The target was the tail fiber assembly protein from Enterobacteriaceae.

Target sequence: MTKAYFSPSLNAFIPAEWKTDGTYTESKWPSDAIEATDEEASTFWKNNPPSGMALGNESGRPAWVKLPEPTKEELITTAENKRNLLISTSLQSISFIQLKLQAGRQLSEAEENKLNAVIDYIDALNAIETNTAPDIYWPELTV

Starting minibinder sequence: SIEVDARVRFLPGGWALLRYLEYDEDEDRWILSSFAMPTEALEDEPARVDEDGNLVIRVRVPPYR

All structures, and all verdicts on whether a swap strengthened, weakened or maintained binding, came from computation rather than measurement.

## Mutant 1: Pro62

The first swap was Pro62 to Arg, in a binder loop. The starting design, which served as the first reference, had no reliable placement on the target, so the proline had no assignable partners. Computed binding stayed about level, and the swap was set aside. Arg62 was modelled against target Trp18, with a salt bridge to Asp21 and a hydrogen bond to Thr23, but these plausible contacts brought no clear benefit.

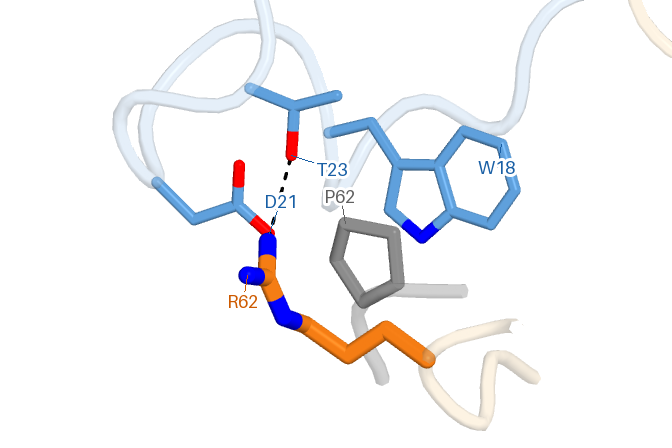
Binder Pro62 to Arg beside target Trp18, Asp21 and Thr23, with the old side chain gray, the new one orange and target residues blue. Throughout, dashed lines are the polar contacts of just the one model drawn; only those that persist from model to model count as bonds in the text.

## Mutant 2: Asn54

Binder Asn54, a strand residue likewise without defined partners, was changed to Gln. Computed binding hardly moved, and the reference stood. Lengthening the amide side chain by one carbon left the binder's position as uncertain as before.

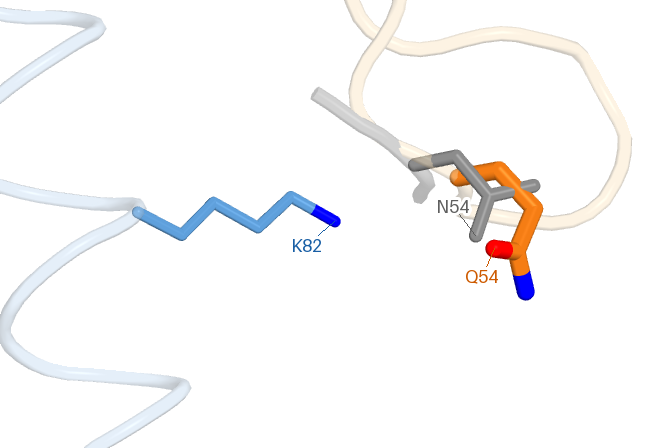
Binder Asn54 to Gln near target Lys82.

## Mutant 3: Leu32 and Tyr64

This mutant combined Leu32 to Ala, in the binder's third strand, with Tyr64 to Leu, in its terminal loop. Neither old residue had dependable contacts. Computed binding went up, and the double mutant became the reference.

The binder now took a defined position. Ala32 formed a backbone-to-backbone hydrogen bond with target Asn47 and rested against Asn48, to which its backbone also bonded. Binder Leu64 lay against target Lys46. Smaller side chains may have let the strand approach closely enough for these bonds, although neither swap was tested alone.

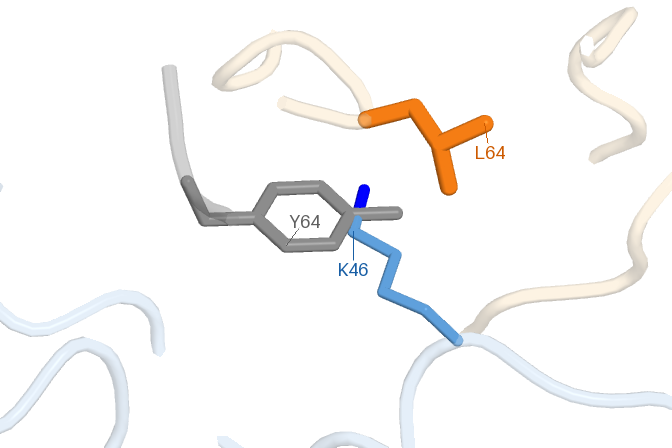
Binder Tyr64 to Leu beside target Lys46, with the old binder superimposed on the new pose.

## Mutant 4: Ile31

Ile31, in the binder's third strand, leaned on target Lys46 and Asn47 and was swapped for Ser. Computed binding went down, so isoleucine stayed. The mutant could no longer be placed reliably, perhaps because a short polar side chain could not replace the hydrocarbon surface that steadied this end of the strand.

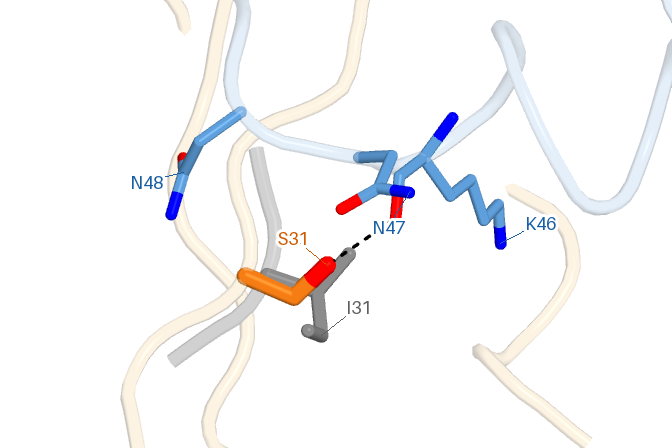
Binder Ile31 to Ser with target Lys46, Asn47 and Asn48.

## Mutant 5: Trp15

Trp15 to Tyr altered a residue in the binder's second strand that touched target Leu10, Tyr24, Lys28 and Pro30. Computed binding rose sharply, and the swap was carried into the reference.

Tyr15 retained the first three partners and added a hydrogen bond to the backbone of target Lys28. The backbones of binder Gly13 and Gly14 also bonded to that lysine, and binder Met37 reached target Trp18. The smaller ring with its hydroxyl probably allowed a better polar fit. This apparently outweighed several losses, including the salt bridge from binder Glu40 to target Lys28 and the backbone pairing of binder Ala32 with target Asn47.

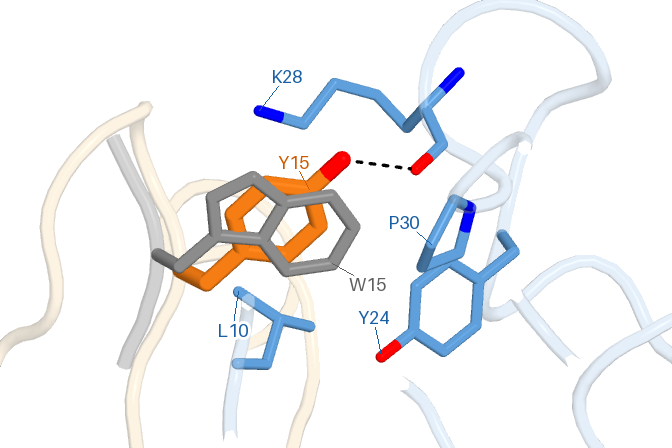
Binder Trp15 to Tyr among target Leu10, Tyr24, Lys28 and Pro30.

## Mutant 6: Ala36 and Glu43

Ala36 to Arg was paired with Glu43 to Pro. In the binder's third strand, the Ala36 backbone hydrogen-bonded to the target's Phe13 backbone and to Tyr24. Glu43, in the binder's helix, only grazed target Ser88, Thr89 and Gln92. Computed binding fell steeply, and both swaps were dropped.

No dependable arrangement of the complex remained. Arginine may have forced a charge into largely nonpolar surroundings, while proline, lacking a backbone NH, may have disturbed the helix. Either could have been responsible.

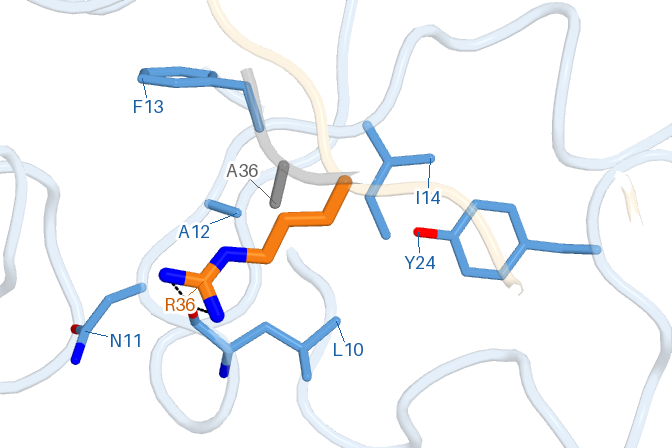
Binder Ala36 to Arg beside target Leu10 through Ile14 and Tyr24.

## Mutant 7: Phe35

Phe35, in the binder's third strand, contacted target Phe13, Ile14, Pro15, Trp18 and Trp45. With Phe35 to Ala, computed binding went up, giving a new reference.

Ala35 touched only target Pro15 and Trp18, but binder Val61 and Pro62 now met target Trp18 and Glu17, respectively. Hydrogen bonds from binder Tyr20 and the Met37 backbone were lost. The phenyl ring may have been too bulky for this site, and its removal may have let neighboring segments settle. A side chain with many neighbors was not necessarily one that fitted well.

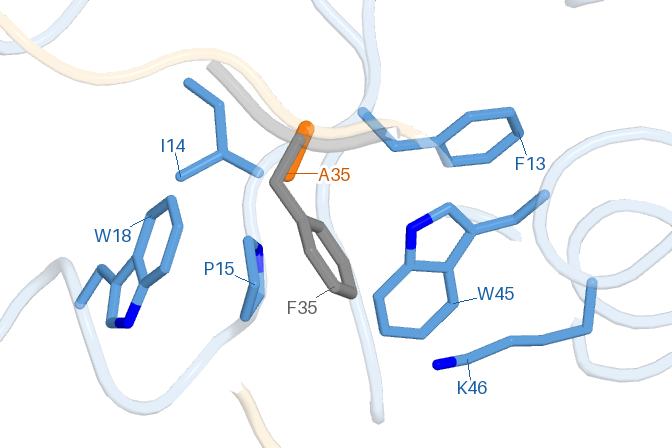
Binder Phe35 to Ala with target Phe13, Ile14, Pro15, Trp18, Trp45 and Lys46.

## Mutant 8: Tyr15 and Ile31

The binder next received Tyr15 to Val and Ile31 to Val. The tyrosine had engaged target Leu10, Tyr24 and Lys28, and the isoleucine target Lys46. The pair lowered computed binding and was not kept.

Val15 reached only target Leu10, and the hydrogen bonds from binder positions 14 and 15 to target Lys28 disappeared. Val31 still touched target Lys46 and added Asn47. Loss of the tyrosine's reach and hydroxyl seemed the likelier cause, though the swaps were not separated.

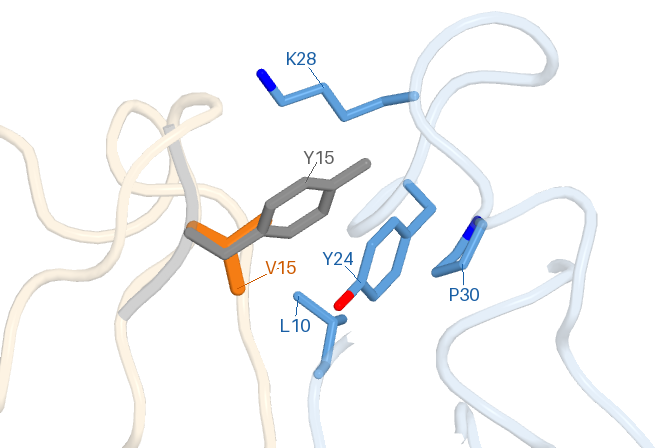
Binder Tyr15 to Val among target Leu10, Tyr24, Lys28 and Pro30.

## Mutant 9: Asp44

Asp44 to Gly changed a binder loop residue that had no persistent contact with the target. Computed binding held steady, and so did the reference. Gly44 merely brushed target Gln92, suggesting that charge and flexibility mattered little at this peripheral position.

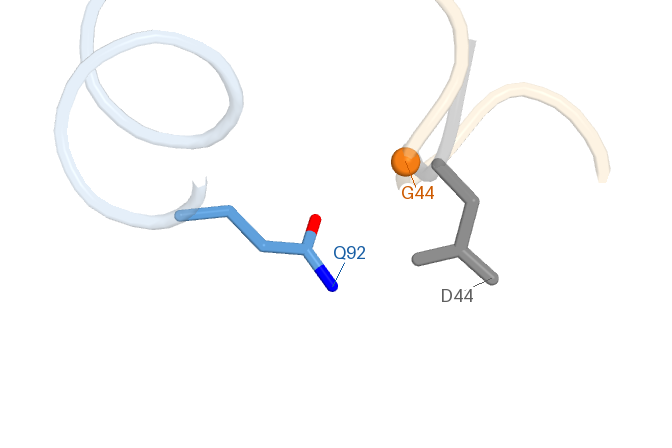
Binder Asp44 to Gly near target Gln92.

## Mutant 10: Ala36 and Asn54

Binder Ala36 to Leu came with Asn54 to Ser. The alanine had bonded through its backbone to target Phe13 and Tyr24, while the asparagine skimmed target Lys82. There was no appreciable change in computed binding, and neither swap was adopted.

Leu36 preserved both hydrogen bonds and added nonpolar contacts with target Leu10, Ala12 and Ile14, while binder Ser54 remained marginal. Position 36 evidently had room for a larger aliphatic group, but the extra contact gave no net gain in this pairing.

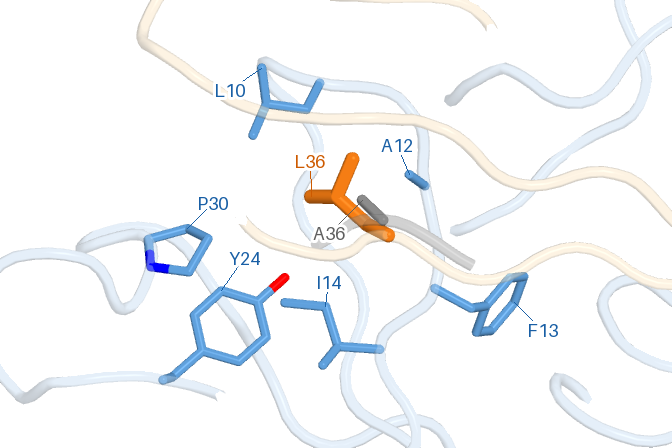
Binder Ala36 to Leu with target Leu10, Ala12, Phe13, Ile14, Tyr24 and Pro30.

## Mutant 11: Glu22 and Ser34

Glu22 to Lys and Ser34 to Glu affected the binder's second and third strands. Glu22 had formed a salt bridge with target Lys46, and the Ser34 backbone a hydrogen bond with target Trp45. Computed binding declined, leaving the reference in place.

Lys22 lost the salt bridge and only glanced off target Trp45, while Glu34 kept the backbone bond. Binder Ala32 also lost its hydrogen bond to target Asn48. A positive charge near the target lysine, crowding at binder position 34, or both could have explained the decline.

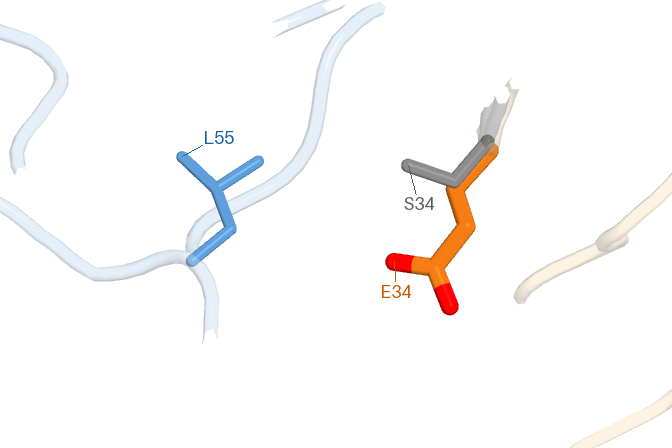
Binder Ser34 to Glu near target Leu55.

## Mutant 12: Gly53

Binder Gly53, a strand residue whose backbone hydrogen-bonded to target Lys82, was swapped for Tyr. Computed binding was much the same, and glycine was retained. Tyr53 lacked the hydrogen bond and scarcely met the lysine. Gains elsewhere, including a bond from binder Tyr20 to target Lys46, may have compensated.

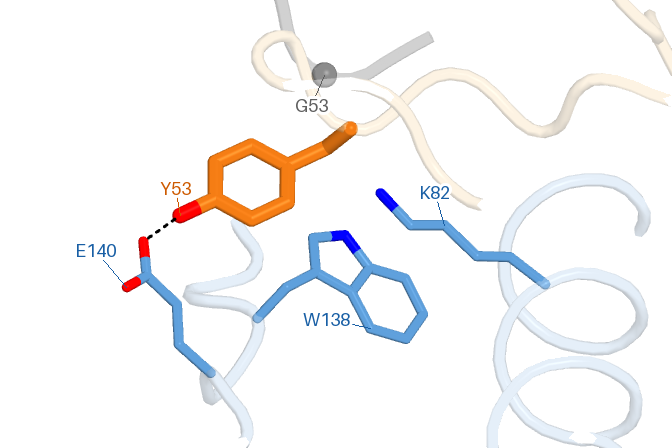
Binder Gly53 to Tyr with target Lys82, Trp138 and Glu140.

## Mutant 13: Ser34

Binder Ser34, with its backbone bond to target Trp45, was now changed alone, to Phe. A large drop in computed binding followed, and serine stayed. The binder lost its defined position. An aromatic ring probably did not fit where the strand ran so close to the target, a reading also compatible with the earlier glutamate mutant.

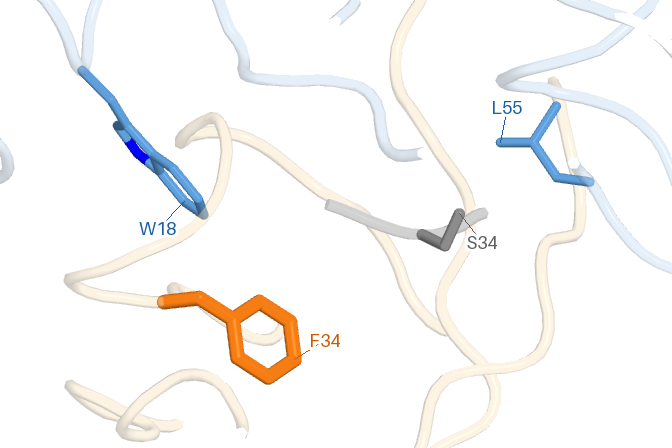
Binder Ser34 to Phe near target Trp18 and Leu55, with the mutant superimposed on the reference pose.

## Mutant 14: Ala32

Ala32 to Ser added a hydroxyl to the binder residue that rested on target Asn48 and bonded to it through the backbone. This left computed binding essentially unchanged, and the reference remained. Ser32 kept the hydrogen bond without the packing, suggesting that either small residue could support the backbone interaction.

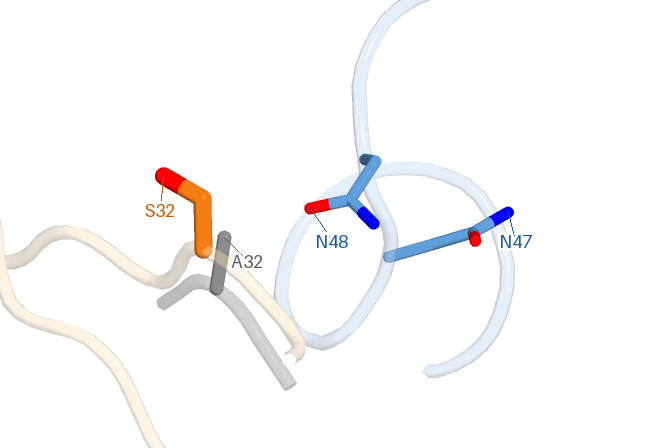
Binder Ala32 to Ser beside target Asn47 and Asn48.

## Mutant 15: Phe10

Phe10, in the binder's first strand, lay against Thr78, Asn81 and Lys82 on a target helix. After Phe10 to Val, computed binding was comparable, and the swap was not taken forward. Val10 had no lasting target contact, but binder Tyr15 gained target Pro30, and binder Tyr20 and Met37 recovered hydrogen bonds. The ring's contribution may have been small, or offset by these adjustments.

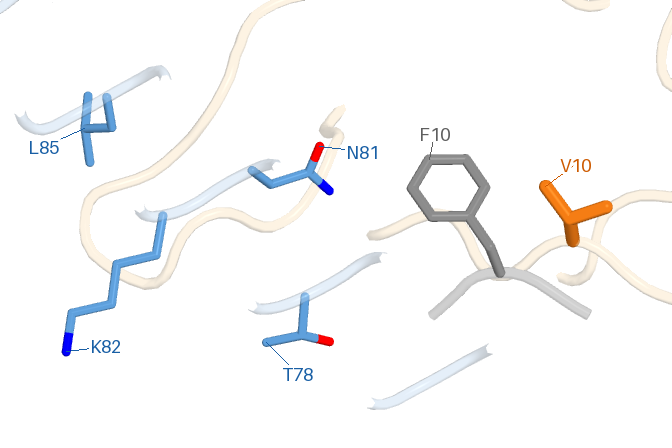
Binder Phe10 to Val with target Thr78, Asn81, Lys82 and Leu85.

## Mutant 16: Ala36 and Pro38

Ala36 to Leu was combined with Pro38 to Tyr, both in the binder's third strand. The alanine backbone had bonded to target Phe13 and Tyr24, and the proline had nestled against target Thr23, Tyr24 and Lys28. Computed binding went far down, and the mutant was discarded.

The binder shifted, placing Leu36 against target Pro70, Glu74, Leu75 and Thr78, and Tyr38 against target Thr78, Ala79, Lys82 and Trp138. Because Leu36 had been tolerated earlier, a poor fit of tyrosine in the proline's site was the likelier explanation, although that swap was never tested alone.

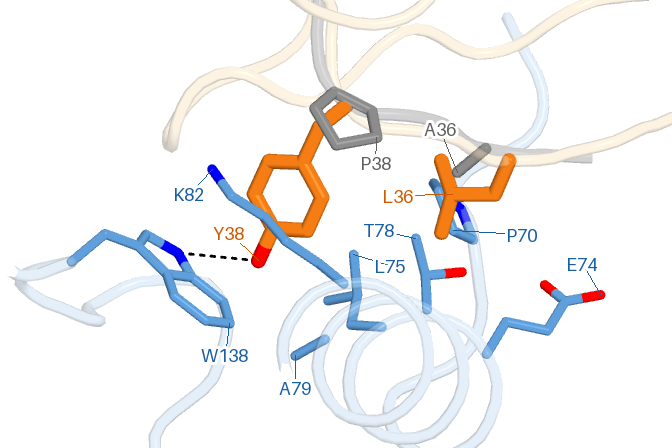
Binder Ala36 to Leu and Pro38 to Tyr with target Pro70, Glu74, Leu75, Thr78, Ala79, Lys82 and Trp138, the old binder superimposed on the new pose.

## What the predictions favored

The best design was mutant 7, which carried Trp15 to Tyr, Leu32 to Ala, Phe35 to Ala and Tyr64 to Leu. Its computed binding was far above that of the start, and its interface was predicted with confidence.

Final sequence: SIEVDARVRFLPGGYALLRYLEYDEDEDRWIASSAAMPTEALEDEPARVDEDGNLVIRVRVPPLR

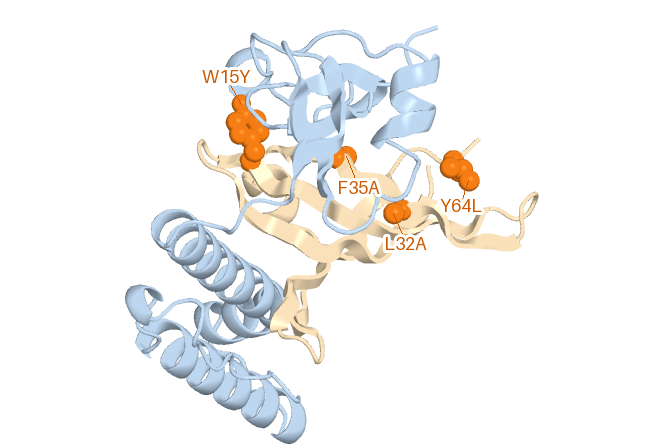
The final complex, with the target pale blue, the binder pale orange and side chains that differ from the start as orange spheres.

The predictions favored a binder whose third strand lay close to the target, with backbone hydrogen bonds from positions 32, 34 and 36 to target Asn48, Trp45, Phe13 and Tyr24. Compact side chains suited this strand: Ala or Ser at 32, Ser at 34, Ala at 35 and Pro at 38. Position 36 accepted Ala or, in one pairing, Leu.

On one flank, binder position 15 did best with tyrosine, whose ring met target Leu10 and Tyr24 while its hydroxyl bonded to the Lys28 backbone. On the other, target Lys46 was met by the binder's nonpolar Ile31 and Leu64 and acidic Glu22. Binder Leu42, Val49 and Leu55 covered the target helix around Lys82, Leu85 and Leu86, but were never varied. The swaps tried at binder positions 10, 44, 53 and 54 made little difference.

The predictions argued against serine at binder position 31 and phenylalanine at 34 or 35. Less certainly, because they came in pairs, they also disfavored Val15, Lys22, Glu34, Arg36, Tyr38 and Pro43. Overall, computed binding appeared to depend more on a close backbone fit than on added side-chain bulk.